Client: The target is OBody AM3L15, from Pyrobaculum aerophilum, and the binder is a minibinder of 64 residues. How does the starting design sit?
Target sequence: VSPKKTHWTAEITPNLHGSEVVVAGWVAHLGDYGRVKIVKVSDREGGAAVPVYLERGKTPDHLFKVFAELSREDVVVIKGIVEAGWPVALDTGVEIFPSEIWILNKAKPLPID
Starting binder sequence: SSERSKLLRRFISIFIAIQEEEDEEVREEIRELLSEATSVDDDEVFEQIIRRILALLARRFRRQ

Modelled complex:
């Protein structure tokens, strides 16, 4: 059973640095950068998506298998630790490093045309 | 290192924010450079990769 949500994505702010949170929403973006993977999770249309980073050597290895199964628009629940960084104009200034990723619903693939 | 990881995550965040306006070929080149940077130990090689990414991004912004 997936953990209960603790925060809306908009509530993931730098003051939560070091805190464990559970967010729920859909996959707004997926990126694969070798030893680093990113999932952006959104729970509100038009709101900022929170970045969730998987990093080799930091993230439990089994979560990389879960990342490989993710698609954009999948519904997920993610538990992890908030890490505050230096904000820049193009990002929220916070990141989540996950300990659990649950796929609740798989988005339907786009038709191949 | 931890500081390299933080810098790279900032570049990834910037790239994601602007990548939809890039040609597919340029997007793939930047993605590959970022991927290489995450596993490089040599500081000089790391800096060369970063400079290449910046050069690709700078051409994008000069056209605006």
């Amino acid at each position: 059973v997936s953990p209960k949500k603790t925060h809306w994505t908009a509530e993931i702010t730098p003051n939560l640095h070091g805190s464990e949170v559970v967010v729920a929403g859909w996959v707004a973006h997926l990126g694969d950068y070798g030893r680093v993977k990113i999932v952006k999770v959104s729970d509100r249309e038009g709101g900022a998506a929170v970045p969730v980073y998987l990093e080799r050597g930091k993230t439990p290895d089994h979560l990389f298998k879960v990342f490989a199964e993710l698609s954009r628009e999948d519904v997920v629940v993610i538990k992890g630790i908030v890490e505050a960084g230096w904000p820049v104009a193009l990002d929220t200034g916070v990141e989540i490093f996950p300990s659990e990723i649950w796929i609740l619903n798989k988005a339907k693939p786009l038709p191949i045309d | 290192s931890s500081e390299r990881s933080k810098l790279l995550r900032r570049f990834i965040s910037i790239f994601i924010a602007i990548q939809e306006e890039e040609d597919e070929e340029v997007r793939e080149e930047i993605r590959e450079l970022l991927s290489e940077a995450t596993s490089v130990d040599d500081d000089e090689v790391f800096e060369q990769i970063i400079r290449r990414i910046l050069a690709l991004l700078a051409r994008r912004f000069r056209r605006q």

Consultant: Everything we say about structure or binding here is calculated; none of it has been measured. In the model, the binder lays its first two helices against the target. Helix 1 does most of the work. Its I12 and I16 cover a greasy strand patch that includes the target's V36 and I38, while its R9 pairs with the target's acidic E55, E83 and E95 and lies against Y53 and F97. Its R10 rests on the target's W86. Helix 2 brings R31, L34, S35 and T38 up to the target's Y33 and the loop beside it.

Client: The first step swaps R9Y, A17L and Q19Y, all on helix 1. R9 has the acidic partners you describe, A17 rests on the target's L90, and Q19 only grazes H29. What happens?

Consultant: Computed binding goes down sharply, and the incumbent stays. The model no longer settles on a placement, so there are no new contacts to read. Tyrosine cannot replace arginine's positive charge beside those acids, which may contribute, but the swaps are not separated.

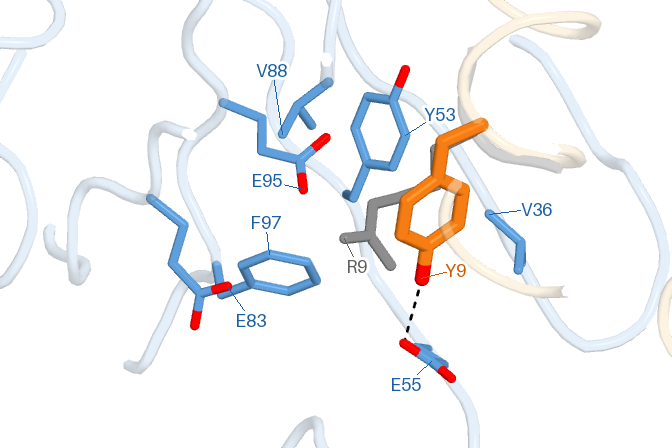
The R9Y swap, with the binder's old side chain in gray, the new one in orange and the target's Y53, E55, E95 and F97 among the residues in blue. Dashes in these pictures mark polar contacts in a single prediction; a bond that most other predictions lack is treated as absent in the text.

Client: Next, R9V with S13K. R9 is as before, and S13 lightly touches the target's Y53 and D91.

Consultant: Again a large drop in computed binding, with no dependable placement. The incumbent is unchanged. Valine, too, is uncharged and gives up the pairing with the target's acids, a plausible part of the loss. What K13 does by itself is unknown.

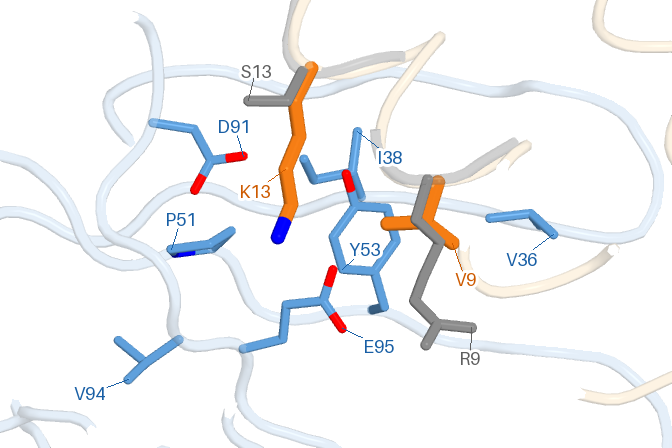
R9V and S13K laid onto the earlier design's pose, near the target's Y53, P51, D91 and E95.

Client: Then K6L and Q19N. K6, near the start of helix 1, has no lasting contact with the target, and Q19 still only brushes H29.

Consultant: Computed binding goes down, and by a lot, so neither swap is kept. The binder's position becomes uncertain. The old contacts are too thin to explain so large a fall.

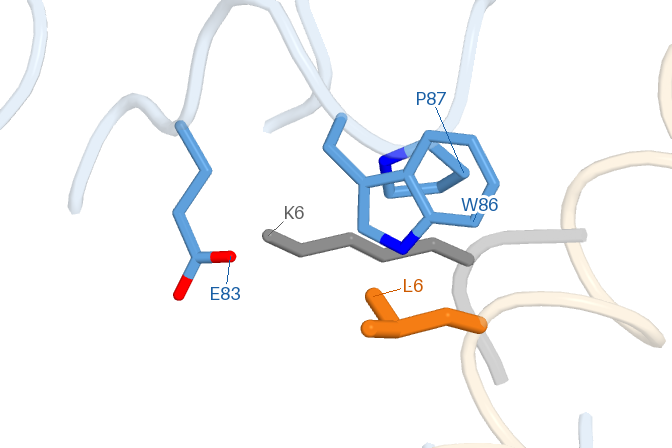
The K6L swap near the target's E83, W86 and P87.

Client: What about S13Y with T38Y? S13 sits lightly by the target's Y53 and D91. On helix 2, T38 hydrogen-bonds to the backbone of the target's Y33 and R35 and leans on V36.

Consultant: Far lower computed binding, and the incumbent holds. No reliable pose emerges. Tyrosine is much bulkier than serine or threonine, so crowding is a fair guess, though the model cannot say at which position.

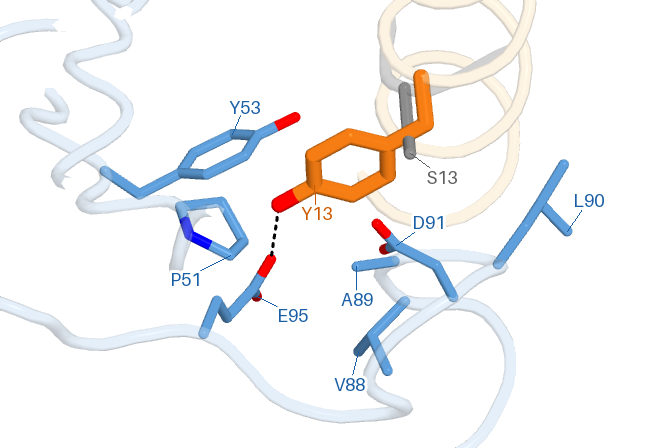
The S13Y swap beside the target's P51, Y53, L90 and D91.

Client: The following step pairs I12Q with R31S. I12 is buried against the target's Y33, V36, I38 and Y53; R31, on helix 2, hydrogen-bonds to the backbone of D32 and lies on Y33.

Consultant: This one also falls a long way in computed binding and is dropped. The interface cannot be placed with confidence. Glutamine is polar where isoleucine met a largely greasy patch, which probably hurts, but the loss of R31 is mixed in.

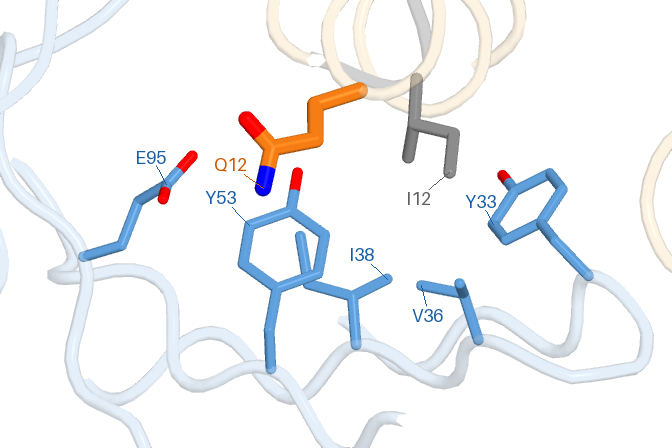
I12Q laid onto the earlier design's pose, with the target's Y33, V36, I38 and Y53.

Client: Now K6R, I16V and S35T together. K6 has no steady partner, I16 covers the target's H29 and I38, and S35 on helix 2 rests against Y33.

Consultant: Computed binding goes up, and this trio becomes the incumbent. V16 and T35 keep the contacts of the residues they replace. R6 just reaches the target's A84 and W86, and the neighboring L7 now lies on W86. The swaps are conservative, which may be why the interface survives them; which one helps is not resolved.

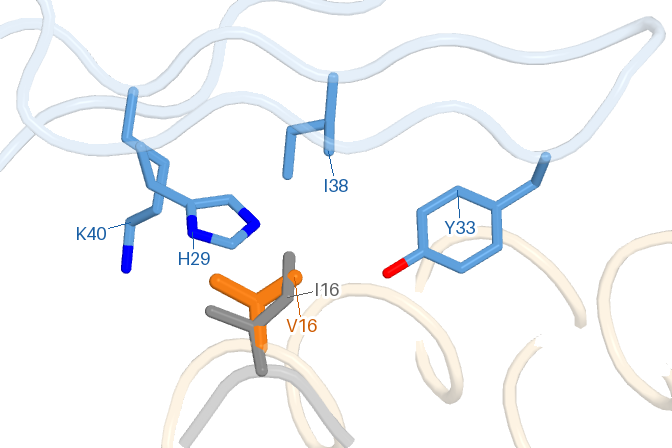
The I16V swap over the target's H29, Y33, I38 and K40.

Client: On that new incumbent, R9P, I12N and V16Q. R9 pairs with the target's E55 and E95, I12 fills the patch around V36 and I38, and V16 covers H29 and I38.

Consultant: A steep fall in computed binding, so the incumbent stands. The pose is lost. Proline tends to disrupt a helix, and N12 and Q16 put polar groups on a greasy surface; any of these could be responsible.

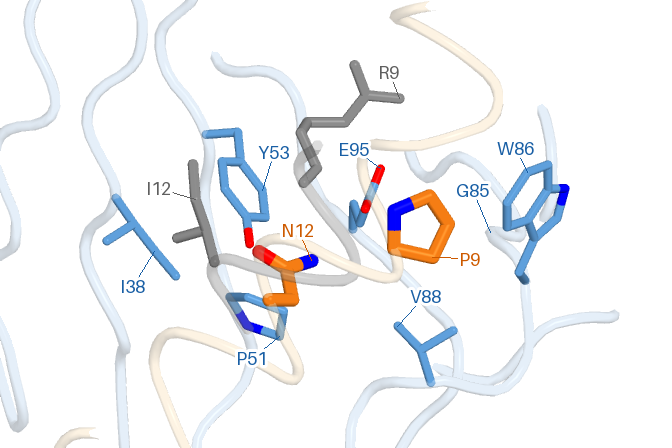
R9P and I12N laid onto the earlier design's pose, near the target's I38, Y53, W86 and E95.

Client: And larger side chains: S5Y, I12M and V16W? S5 hydrogen-bonds to the target's E55, while I12 and V16 hold the same greasy patch.

Consultant: Computed binding goes down heavily, and nothing is carried forward. The model again finds no trustworthy placement. M12 and W16 are still hydrophobic, so polarity cannot be the whole story at these positions. The bulk of tryptophan or tyrosine may be too much, but that remains a guess.

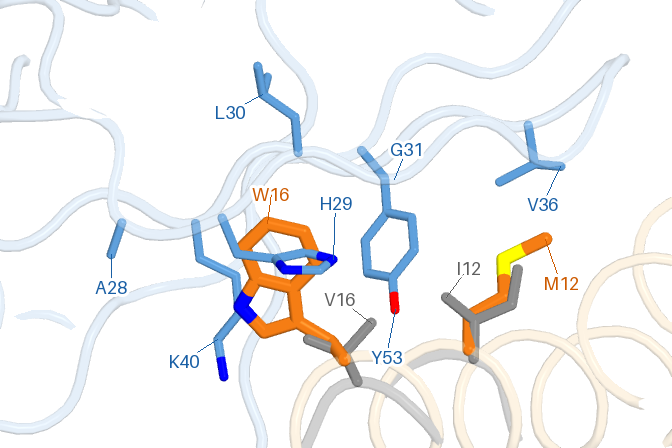
I12M and V16W laid onto the earlier design's pose, near the target's H29, L30, V36 and K40.

Client: The next step is a single swap, A17D. A17 is a small residue on helix 1 resting on the target's L90.

Consultant: Computed binding goes up, and D17 joins the incumbent. It forms a salt bridge with the target's K40, and S13 now hydrogen-bonds to K40 as well. Some contacts are given up, including S5 with E55. Opposite charges meeting at K40 is the likely gain, and here the swap stands alone.

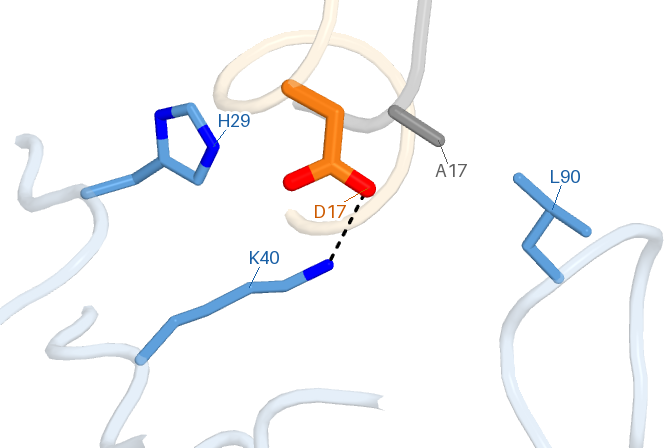
The A17D swap, with the target's H29, K40 and L90.

Client: Then helix 2: L34F with T38S. L34 lies on the target's Y33, and T38 hydrogen-bonds to the backbone of Y33 and touches V36.

Consultant: Much weaker computed binding; the incumbent remains. Yet F34 still lies on Y33, and S38 hydrogen-bonds to the backbone of both Y33 and R35. V16 loses its contact with the target's L30, but that seems too little to account for the size of the fall.

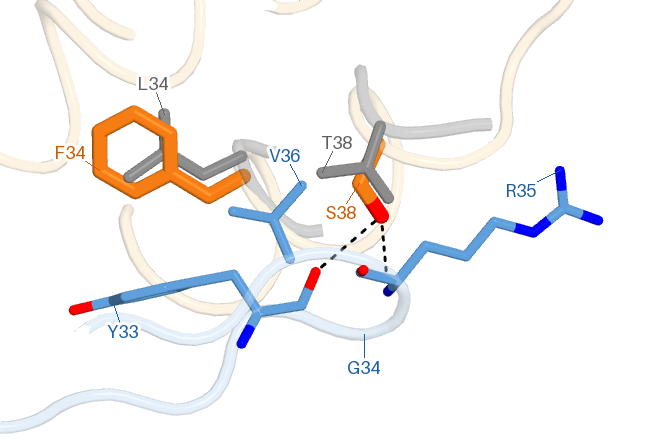
L34F and T38S around the target's Y33, G34, R35 and V36.

Client: L34F returns, this time with S13N. S13 hydrogen-bonds to the target's K40 through both its backbone and its side chain.

Consultant: Computed binding goes down, again by a wide margin, and the incumbent is kept. N13 looks well placed, bonding to the target's K40 and D91 and resting on P51. F34, however, has no lasting contact, and R31 comes off Y33. The larger phenylalanine may fit poorly there, though the pair leaves that open.

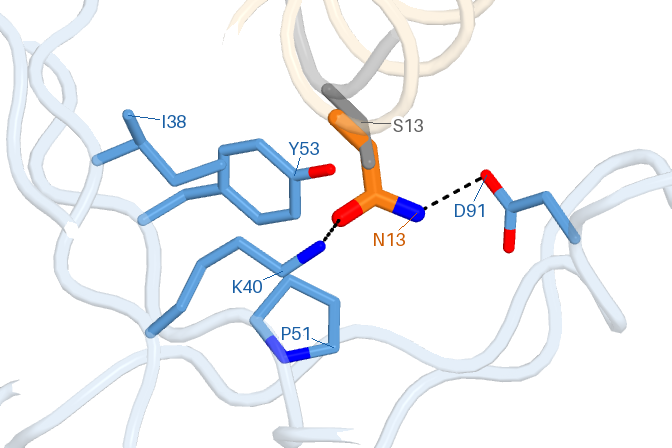
The S13N swap beside the target's K40, P51, Y53 and D91.

Client: What of E3R and L7N, near the start of helix 1? Neither E3 nor L7 has a steady target contact in this incumbent.

Consultant: They cost a great deal of computed binding and are set aside. R3 still finds no partner. N7 does rest on the target's W86, while V16 leaves L30. The contacts don't explain the result.

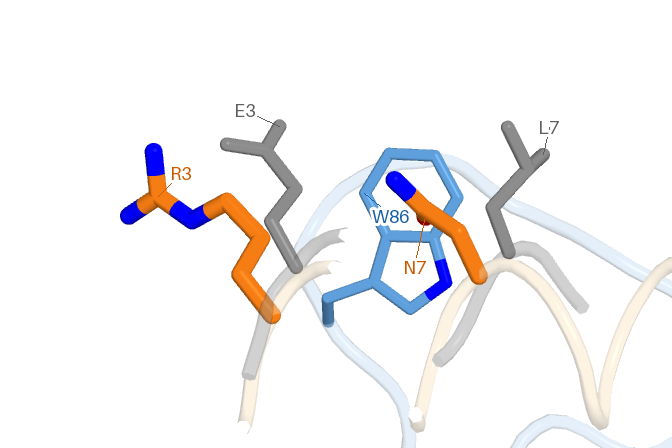
L7N and E3R near the target's W86.

Client: Now S13N with T38S, leaving L34 alone. S13 has its bonds to the target's K40; T38 has its bond to the backbone of Y33 and its contact with V36.

Consultant: Computed binding goes up, and the pair becomes the incumbent. N13 bonds to K40 and D91 and rests on P51. S38 bonds to the backbone of Y33 and R35 and lies on R35. Asparagine's larger polar side chain probably helps it serve both K40 and D91, but the two swaps share the credit.

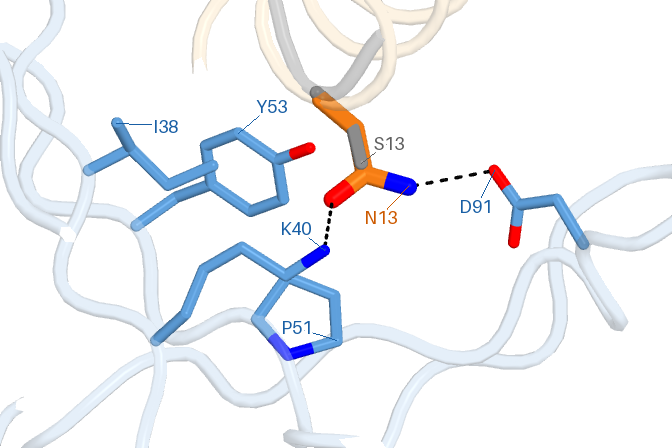
The S13N swap with the target's I38, K40, P51 and D91.

Client: Next, R10K, Q19K and E36Q. R10 is now busy: it has salt bridges with the target's D91 and E95, hydrogen bonds to Y53 and the backbone of G93, and contact with W86. Q19 grazes L30 and Y33, and E36 touches nothing on the target.

Consultant: Computed binding goes down, less drastically than in many other steps, and the incumbent stays. K10 only skims W86 and D91, and N13 loses D91 and P51. Lysine keeps the charge but has fewer hydrogen-bonding groups than arginine, a likely factor. K19 and Q36 make no steady contact.

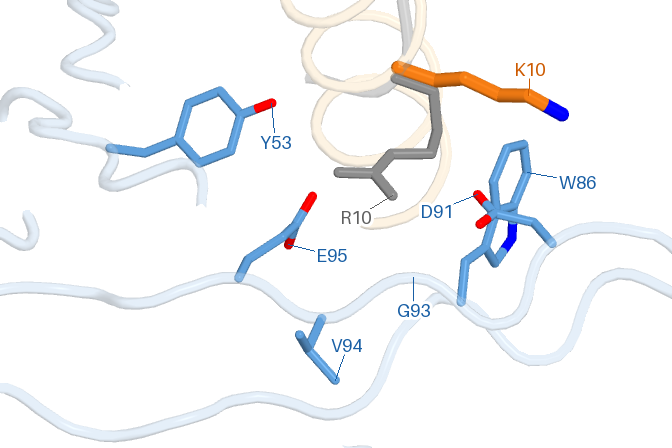
The R10K swap near the target's Y53, W86, D91, G93 and E95.

Client: And L34F entirely by itself, with L34 lying on the target's Y33?

Consultant: Computed binding goes down, so leucine stays. F34 still lies on Y33, but L7 loses W86. With no other swap involved, the penalty belongs to phenylalanine. Its greater size is a possible reason; the contacts alone don't settle it.

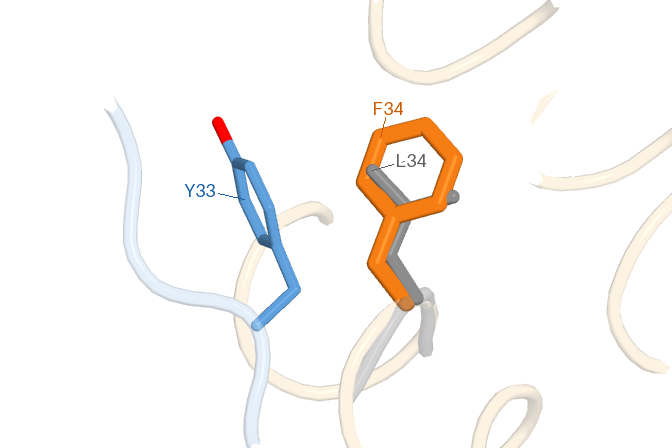
The L34F swap against the target's Y33.

Client: Then R9K, R10Q and D17R. R9 pairs with the target's E55 and E95, R10 has the network around D91 and G93, and D17 bridges to K40.

Consultant: A large loss in computed binding, and the incumbent is untouched. K9 keeps its acidic partners but comes near the target's K58, another positive charge. Q10 retains only W86. R17 leaves K40 for L90 and D91. Losing the charge pairing at positions 10 and 17 is the likeliest cause, without a way to divide the blame.

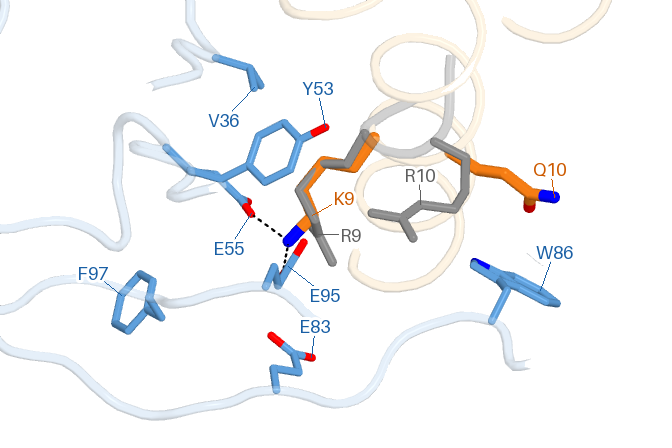
R9K and R10Q near the target's Y53, E55, W86 and E95.

Client: A milder set: S5N, D17N and T35V. S5 hydrogen-bonds to the target's E55, D17 bridges to K40, and T35 rests on Y33.

Consultant: Computed binding still goes down sharply, and none of them is kept. N5 holds E55, V35 holds Y33, and N17 even hydrogen-bonds to K40 and the backbone of L90. But N17 is neutral, so the salt bridge is gone, which may matter. Elsewhere L7 leaves W86 and F15 leaves Y33.

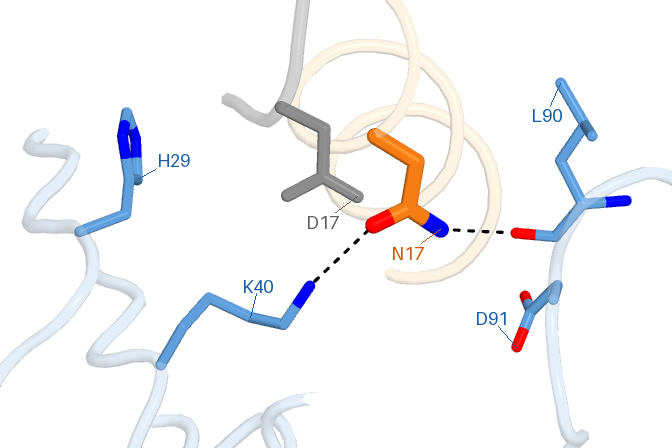
The D17N swap near the target's H29, K40, L90 and D91.

Client: What about S39E on helix 2, where S39 barely meets the target's R35?

Consultant: Computed binding stays about level, and the incumbent keeps its serine. E39 lies against R35, and the charges are opposite, but the added contact brings no clear predicted benefit.

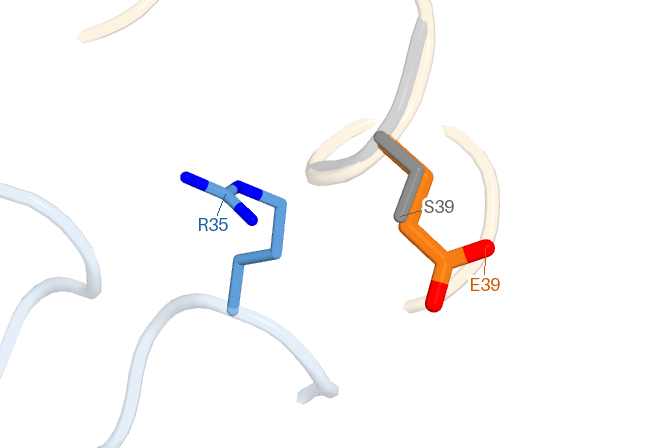
The S39E swap beside the target's R35.

Client: So which design stands at the end, and what does this target want from a binder?

Consultant: The best is the incumbent carrying K6R, S13N, I16V, A17D, S35T and T38S, with computed binding far above the starting design's.
Final binder sequence: SSERSRLLRRFINIFVDIQEEEDEEVREEIRELLTEASSVDDDEVFEQIIRRILALLARRFRRQ

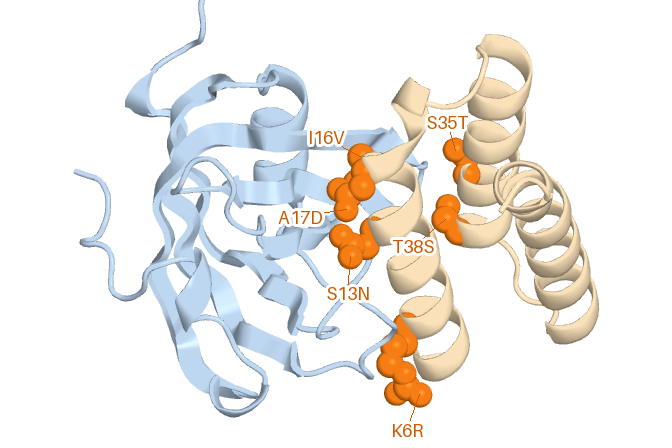
The whole final complex, with the target in pale blue, the binder in pale orange and the side chains that differ from the start as orange spheres.

Client: And the lessons to carry away?

Consultant: The predictions favor a helix 1 that matches charge around a greasy center. At position 17, an acid facing the target's K40 is the clearest gain; neutral or positive replacements appear only in losing sets. Positions 9 and 10 favor arginine, facing the target's E55, E95 and D91. Every replacement tried there loses, lysine included, though always alongside other swaps.

For the patch around the target's V36 and I38, keep isoleucine at 12 and a compact greasy residue, valine or isoleucine, at 16. Polar or bulkier choices there come only in losing groups. Position 13 suits asparagine, near the target's K40 and D91, when L34 is kept; lysine and tyrosine fare badly in company.

On helix 2, keep leucine at 34, since phenylalanine loses even alone. Small hydroxyl residues suit 35 and 38, by the target's Y33 and R35, but their separate effects are unproven. Avoid trading away L7: its only replacement, asparagine, comes in a losing pair. And don't count on an extra contact to help, as position 39 shows.